# Designing a minibinder against a DinB family protein

The target is a DinB family protein from a Chloroflexota bacterium.

Target sequence: MSDALAGEYGRMVGRVLNEITYSIGDLTLDELHALPIEDSTSIGFNAWHILRSADSIVHFVFHRESPVWREQGLAEAWGLPRNEQGTGMDLADVQAMRFPDVESLAAYGRDTTDAVVAKVESMDDDAFAETVSARIEGQMLELSRGAMLGQVVVSHGNQHLGYIHILRQLLGKGGASQSGLPPELR

Starting binder sequence: MLTEKEKNEAYYLAQVADQELHDLGDKELADKFGNLSRSEDPERTVEVLKEYFGEDYKEIIKKLA

Computed backbone of the complex, before any changes:
């Protein structure tokens, strides 16, 4: 018998992470890093931020497992933070971030989405009710796993997906949101 | 001198210590390791890990998790 929460959270988490990963696939590297408004973040940052957050929350916080980010050695390979996921970073540092290429970030997105969804779908209903702790902006946040997935991955992830959609529109890329996607891509 | 692998392990173990010590109620010590995990000072991180957990800190912390 499958647990109802695992299916529901797996679908919600998978949707937001797949949409974020999909949203960068047609970009040039310059578009990935573009700052169309002086104080904006890049599409690349917004995608990385949420992928890193889901990776860390589900693997490290929930299960004390090594994130995909660490297992693949991407921080060293890309010259990016080992343990940071973007929350609380100075805007100048965020705007200075550079990814090696679009395909590498998209591959991290796909690998992370697959691993995170599989882990969430493996959890029983009691695991979602269990309280865990996560260090966010220097403060320890204590929530159930379900609340943390809902707040940090799904809700927060959709906020950043919305930022990606607007940034795409400012760059003339249209068709990024599920509501604007051709039916065969939904 | 620490290799890149040893640096990554030190930060990771500091992250584990942060979470496990917090769960055990030692918030001040947990905060110290949380700060070390973000510090970009891996030699200091190893030094503090050894100070609190001893030379066997790697195995001790893995058992906590």
């Amino acid at each position: 018998m499958s647990d109802a929460l695992a299916g529901e959270y797996g679908r919600m988490v998978g949707r937001v992470l797949n949409e974020i990963t999909y949203s960068i696939g047609d970009l040039t590297l310059d578009e990935l890093h573009a700052l169309p408004i002086e104080d904006s973040t890049s599409i690349g940052f917004n995608a990385w931020h949420i992928l890193r957050s889901a990776d860390s929350i589900v693997h490290f916080v929930f299960h004390r497992e090594s994130p995909v980010w660490r297992e693949q050695g991407l921080a060293e390979a890309w010259g990016l933070p080992r343990n940071e996921q973007g929350t609380g970073m100075d805007l100048a540092d965020v705007q200075a971030m550079r990814f090696p290429d679009v395909e590498s970030l998209a591959a991290y997105g796909r690998d992370t989405t697959d691993a995170v969804v599989a882990k969430v779908e493996s959890m029983d209903d009691d695991a979602f009710a269990e309280t865990v702790s996560a260090r966010i902006e220097g403060q320890m946040l204590e929530l159930s796993r379900g609340a943390m997935l809902g707040q940090v991955v799904v809700s927060h992830g959709n906020q950043h997906l919305g930022y990606i959609h607007i940034l795409r529109q400012l760059l003339g890329k249209g068709g990024a949101s599920q509501s604007g996607l051709p039916p065969e891509l939904r | 001198m620490l290799t890149e692998k040893e640096k990554n392990e030190a930060y990771y173990l500091a992250q584990v210590a942060d979470q496990e010590l917090h769960d055990l109620g030692d918030k001040e010590l947990a905060d110290k390791f949380g700060n070390l995990s973000r510090s970009e000072d891996p030699e200091r991180t190893v030094e503090v890990l050894k100070e609190y957990f001893g030379e066997d800190y790697k195995e001790i912390i893995k058992k906590l998790a």

Every structure and outcome described here is a model's prediction, and none has been measured in an experiment.

## The first helix and its neighbours

With valine in place of Asp18 and leucine in place of His22, both on the binder's first helix, predicted affinity falls sharply. In the starting design, Asp18 forms a salt bridge with target Arg135, while His22 rests on target Met140 and hydrogen-bonds to Glu142. The variant cannot be placed on the target with confidence. Losing these polar partnerships is a plausible cause, though neither change can be singled out. The starting design remains the baseline.

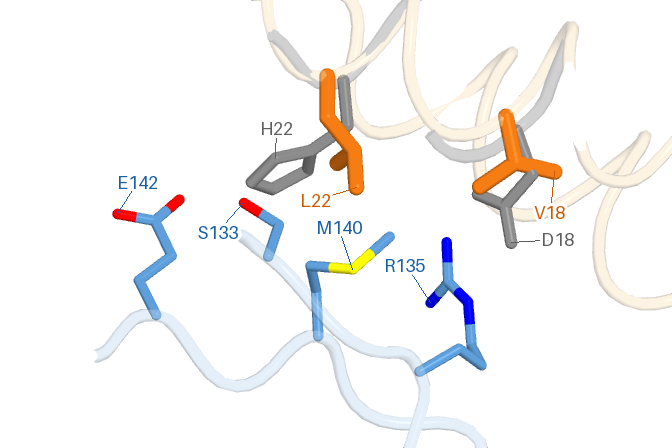
Valine in place of Asp18 and leucine in place of His22, laid onto the earlier pose near target Arg135, Met140 and Glu142, with old side chains gray, new ones orange and target residues blue. In every panel, a dashed line is a polar contact in that particular model; a bond that most other predictions lack is treated as absent in the text.

Applied together, aspartate in place of Asn8 and serine in place of Ala30 are predicted to be strongly beneficial for binding. On the first helix, Asn8 hydrogen-bonds to target Glu76 and Arg82, whereas Asp8 forms salt bridges with Arg70 and Arg82. On the second helix, Ala30 only grazes target Arg135, and Ser30 hydrogen-bonds to it. Both offer an oxygen to arginine, which may outweigh the loss of binder Glu40's salt bridge with target Arg82. Both enter the baseline.

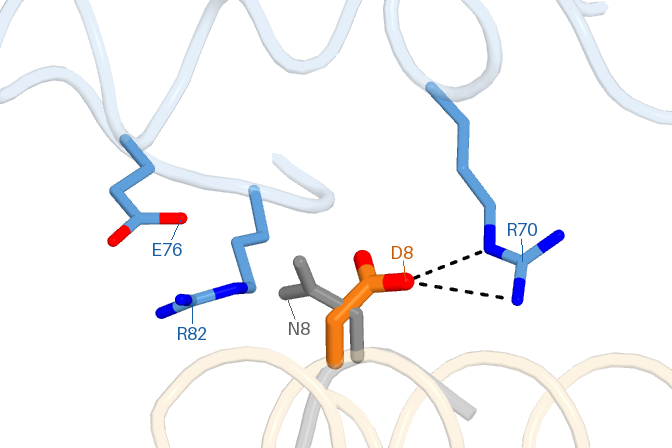
Aspartate in place of Asn8, with target Arg70, Glu76 and Arg82.

Predicted affinity for the variant with methionine in place of Tyr12 and histidine in place of Gln15 goes down steeply. Both first-helix positions still touch target Phe60, but Met12 lacks the tyrosine's contact with target Ser66, and binder Asp8, Asp18 and Gln19 each lose some packing. A flexible methionine may fill this surface less well than a flat ring, although the histidine could also be responsible. Neither is kept.

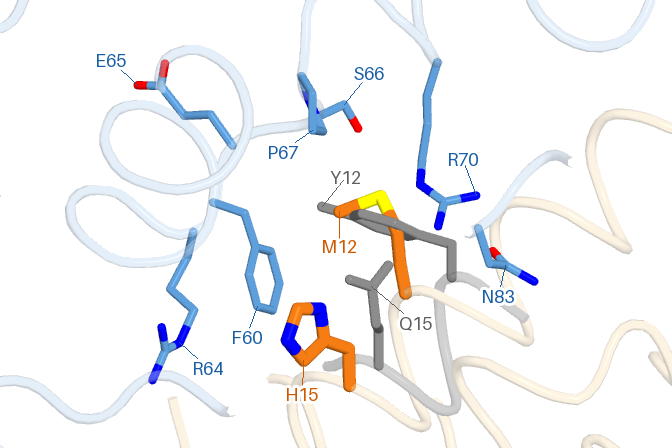
Methionine in place of Tyr12 and histidine in place of Gln15, near target Phe60, Ser66, Arg70 and Asn83.

With proline in place of Glu4, near the start of the first helix, predicted affinity stays about where it was. Glu4 forms a salt bridge with target Arg82 but also lies against the like-charged Glu76. Pro4 scarcely reaches the target, so an attraction and a repulsion disappear together and may cancel. The baseline keeps Glu4.

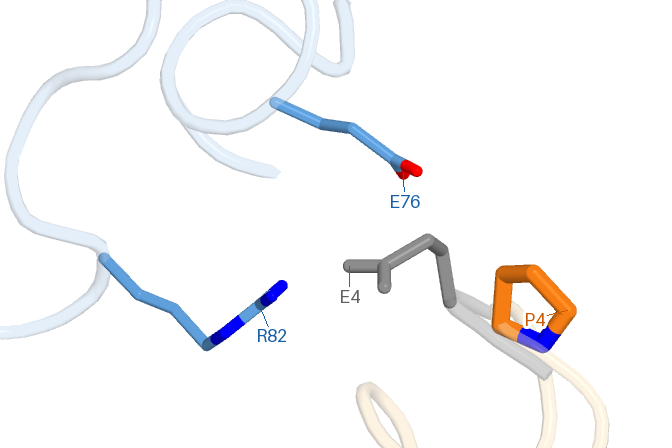
Proline in place of Glu4, with target Glu76 and Arg82.

## Around target Phe60, Arg82 and Arg135

Applied to this binder, tyrosine in place of Gln19 is predicted to be beneficial for binding. From the first helix, Gln19 touches target Phe60, Arg64 and Met140 and hydrogen-bonds to the backbone of Ser133. Tyr19 retains that packing, extends it across Val61, Ser133, Ala134 and Arg135, and bonds to the Arg135 backbone instead. A broad ring with a polar tip seems well suited to this meeting of nonpolar surface and exposed backbone. Tyr19 joins the baseline.

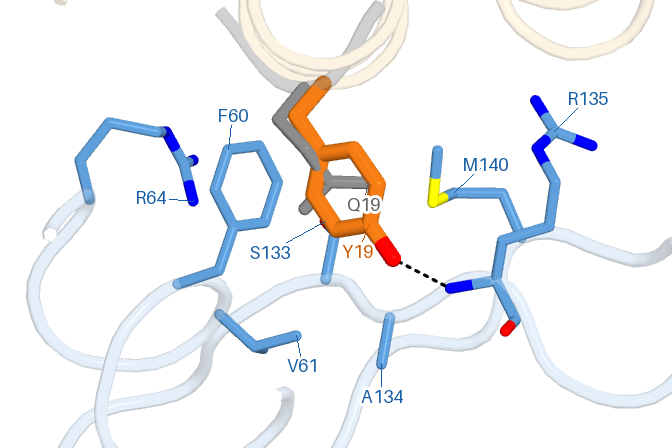
Tyrosine in place of Gln19, among target Phe60, Val61, Arg64, Ser133, Ala134, Arg135 and Met140.

Predicted affinity with lysine in place of Gln15 stays about the same. Lys15 lies against target Phe60, as the glutamine does, and also reaches Asn83. Its long carbon chain can probably supply the same packing, while its charge finds no acidic partner. Gln15 stays.

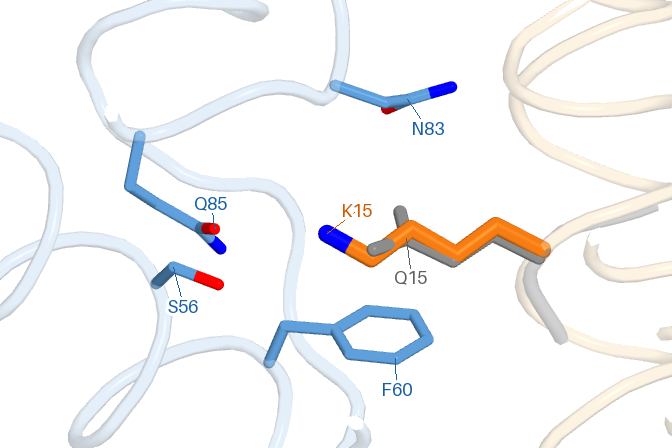
Lysine in place of Gln15, near target Phe60 and Asn83.

With tyrosine in place of Glu4, the binder's predicted affinity hardly moves. Tyr4 lies against target Glu76 and Arg82, replacing the salt bridge to Arg82 with a hydrogen bond and removing the like-charge pairing with Glu76. Since proline does about as well here, these contacts appear to matter little overall. The change is not adopted.

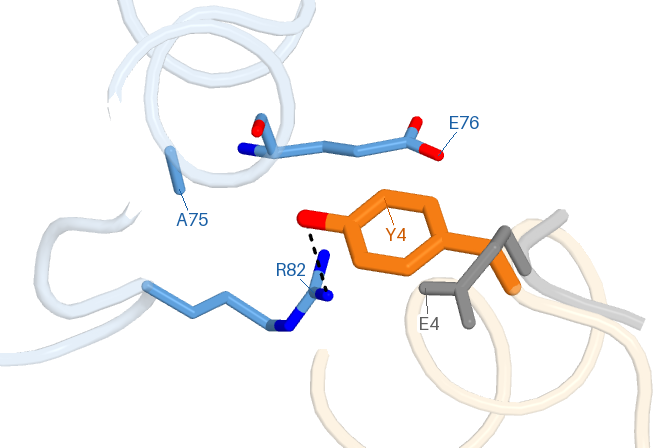
Tyrosine in place of Glu4, with target Glu76 and Arg82.

Tyrosine in place of Asp18, together with leucine in place of Glu20, is predicted to be highly detrimental to binding. Tyr18 hydrogen-bonds to target Arg135 and touches Met140, but gives up the aspartate's salt bridge. Leu20, on the same helix, abandons the salt bridge to target Arg64 and finds no lasting contact. Binder Tyr19, Ser30 and Asp31 also lose interactions with target Arg135, so the bulky ring may disturb that whole cluster. The changes cannot be judged separately, and both are dropped.

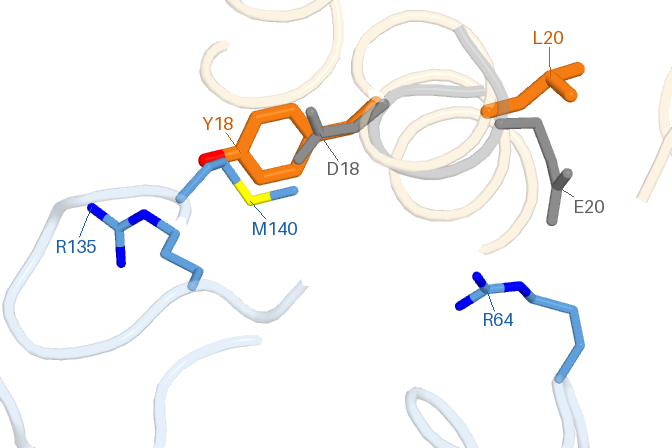
Tyrosine in place of Asp18 and leucine in place of Glu20, with target Arg64, Arg135 and Met140.

Predicted affinity for the variant with leucine in place of Ser37, on the second helix, is essentially unchanged. Either residue hydrogen-bonds to target Asn83 through its own backbone, which probably explains why the side chain matters little. Elsewhere, binder Asp23 gains a salt bridge with target Arg64, while binder Glu40 approaches the like-charged target Glu84. Ser37 remains.

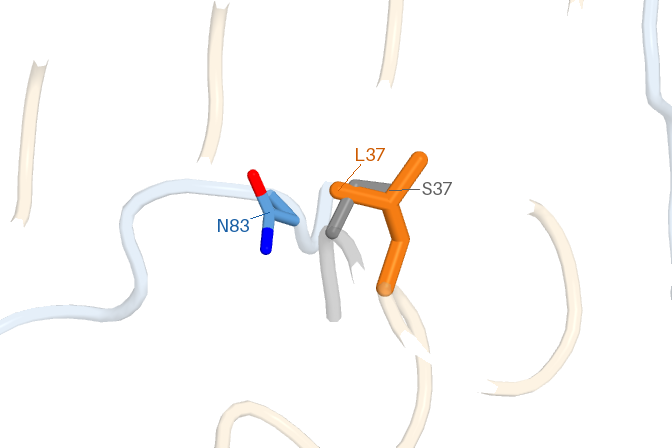
Leucine in place of Ser37, beside target Asn83.

## Beside target Arg70

With asparagine in place of Asp8, restoring the starting residue, predicted affinity falls. In the current baseline, Asp8 packs against target Arg70 and forms a salt bridge with it. Asn8 turns to hydrogen-bond with target Glu76 instead. The two side chains are almost the same size, and Ser30 is present in both designs, so the comparison points to the value of a negative charge at position 8. Asp8 is retained.

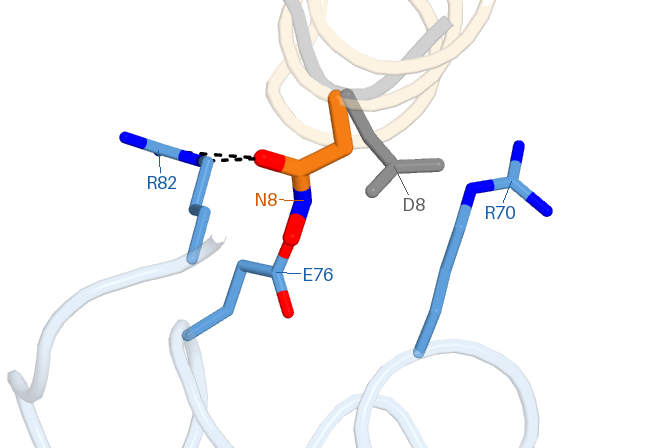
Asparagine in place of Asp8, with target Arg70, Glu76 and Arg82.

Applied to this binder, alanine in place of Glu9 with glutamine in place of Glu20 is predicted to be detrimental to binding. Position 9, on the first helix, only brushes target Arg70 before and after. Gln20 loses the glutamate's salt bridge with target Arg64 and has no stable partner. That loss is the more visible explanation, but removing Glu9's charge near an arginine could also contribute. Both glutamates stay.

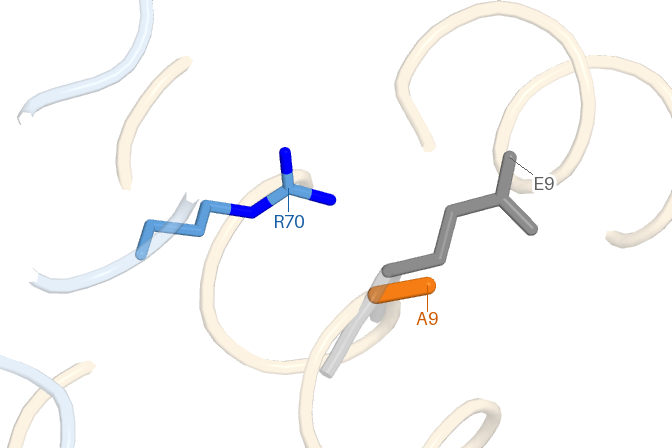
Alanine in place of Glu9, near target Arg70.

Predicted affinity with tyrosine in place of Glu9 goes down a long way. Tyr9, like the glutamate, makes only marginal contact with target Arg70, and the only contact lost is between binder Tyr12 and target Ser66. The contacts do not explain so large a drop. The baseline keeps Glu9.

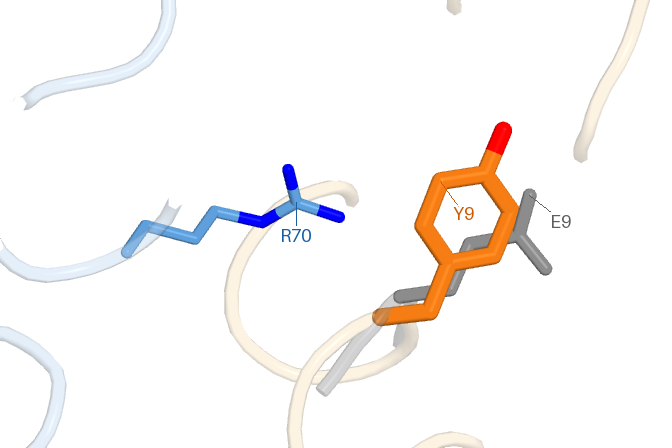
Tyrosine in place of Glu9, near target Arg70.

## Along the target's strands

With glutamate in place of Tyr19, predicted affinity falls sharply. Glu19 still hydrogen-bonds to the backbone of target Arg135 and touches Met140, and it adds a salt bridge with Arg64. However, the ring's packing against Phe60, Val61, Ser133 and Ala134 is gone, as is binder Asp8's salt bridge with target Arg70. Since tyrosine beats both glutamine and glutamate, broad packing seems to count for more here than charge pairing. Tyr19 stays.

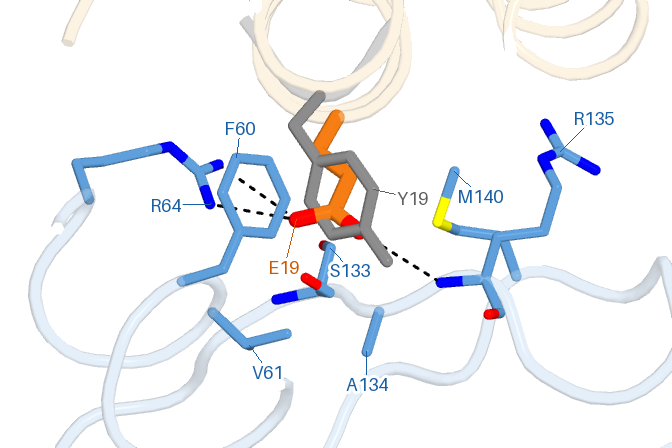
Glutamate in place of Tyr19, among target Phe60, Val61, Arg64, Ser133, Ala134, Arg135 and Met140.

Methionine in place of both Val16 and His22 is predicted to be detrimental to binding. On the first helix, Val16 touches target Phe60 and Arg64, while Met16 touches only Phe60. Met22 rests on target Met140, as the histidine does. Flexible chains may fit less snugly than the compact valine and rigid ring, but either change could account for the decline. Neither is carried forward.

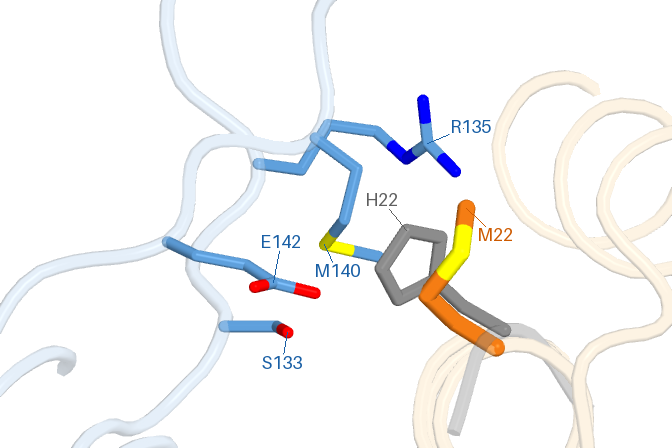
Methionine in place of His22, near target Arg135, Met140 and Glu142.

Predicted affinity for the variant with glutamate in place of Asp31, on the second helix, stays about level. Asp31 forms a salt bridge with target Arg135, which the longer Glu31 hardly contacts. This bridge appears dispensable, perhaps because binder Asp18 and Ser30 also engage that arginine. The baseline is unchanged.

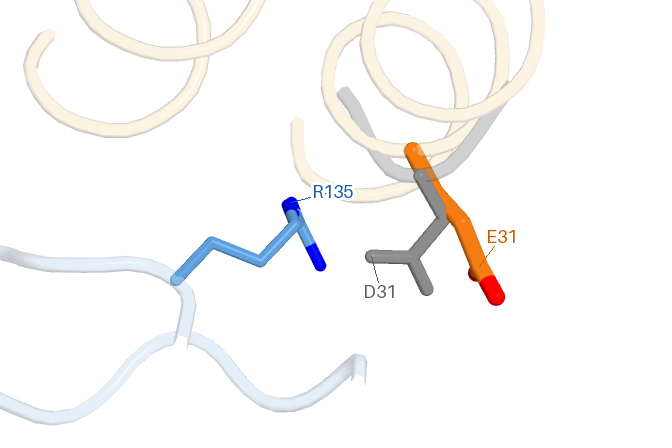
Glutamate in place of Asp31, near target Arg135.

With asparagine in place of Asp23, predicted affinity stays much as it was. Asp23, on the first helix, hydrogen-bonds to target Ser133, whereas Asn23 only skims Ser133 and Arg64. The same swap is costly at position 8, where the aspartate pairs with an arginine, so an acid's worth seems to depend on its partner. Asp23 remains.

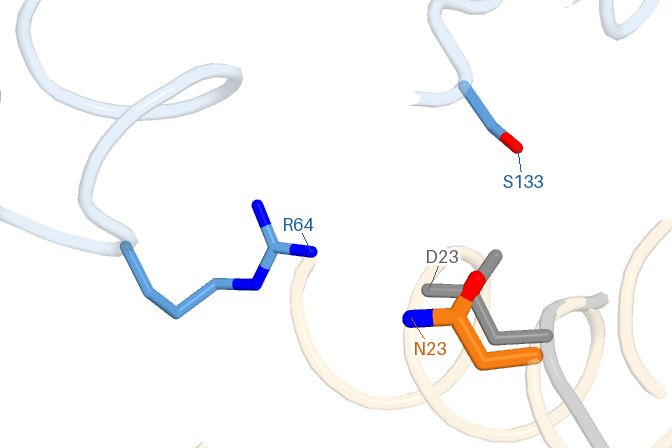
Asparagine in place of Asp23, with target Arg64 and Ser133.

## The target loop around Arg82

Applied to this binder, leucine in place of Tyr11 is predicted to be beneficial for binding. Both residues pack against target Arg82 from the first helix, but Leu11 adds a hydrogen bond from its backbone to target Asn83. Glu40, in a binder loop, also gains contact with target Pro81 and a hydrogen bond to the Arg82 backbone. The smaller side chain may let the target loop settle closer. Leu11 enters the baseline.

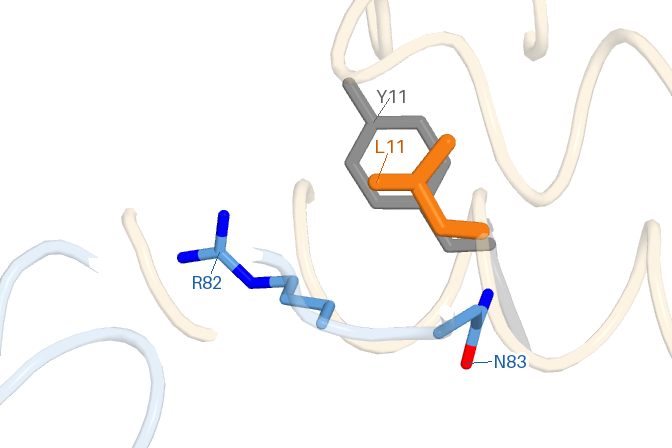
Leucine in place of Tyr11, with target Arg82 and Asn83.

Predicted affinity with glutamine in place of Glu4 and valine in place of Lys7 stays about the same. Gln4 trades the salt bridge to target Arg82 for a hydrogen bond, and Val7, a helical turn along, packs against that arginine where Lys7 only grazes it. Binder Arg38 gains a salt bridge with target Glu84, but binder Leu11 loses its packing and Glu40 its newly gained contacts. Gains and losses may balance, and neither change is kept.

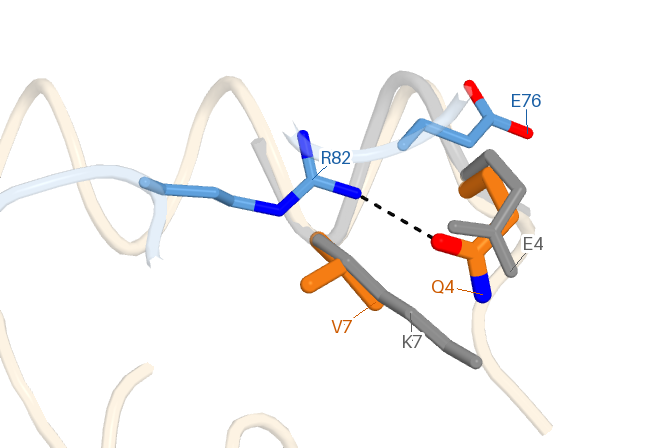
Glutamine in place of Glu4 and valine in place of Lys7, with target Glu76 and Arg82.

## What this target wants from a binder

The best design carries Asp8, Leu11, Tyr19 and Ser30. It has a confidently modelled interface and is predicted to bind far better than the starting design.

Final binder sequence: MLTEKEKDEALYLAQVADYELHDLGDKELSDKFGNLSRSEDPERTVEVLKEYFGEDYKEIIKKLA

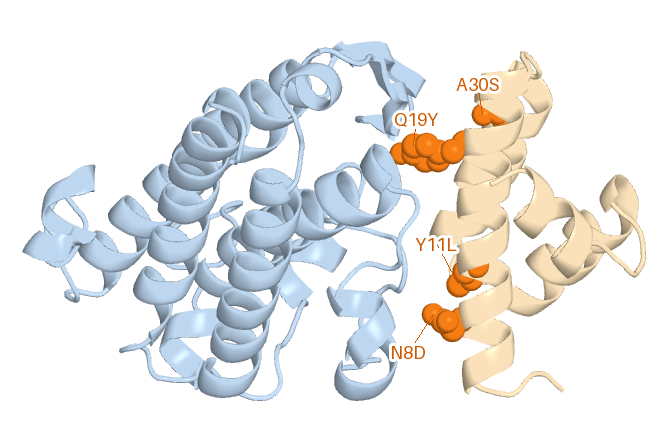
The final complex, with the target pale blue, the binder pale orange and the side chains that differ from the start as orange spheres.

The predictions favor a first helix that combines packing around target Phe60 with acidic residues facing the surrounding arginines. The clearest preferences are tyrosine at binder position 19, spanning target Phe60, Val61 and the strand residues around Arg135; aspartate at position 8, paired with target Arg70; and leucine rather than tyrosine at position 11, against target Arg82.

They also favor keeping binder Tyr12 and Val16 on target Phe60, His22 on Met140, and Asp18, Ser30 and Glu20 facing Arg135 or Arg64, although these positions were only ever changed in pairs. Binder positions 4, 15, 23, 31 and 37 each tolerate the single changes tried.

The changes to avoid are glutamate at position 19, asparagine at 8, tyrosine at 9 despite its slight contact, and combinations that remove the acid at 18 or 20. The predictions favor a negative charge where it meets a target arginine, provided it does not displace broad packing.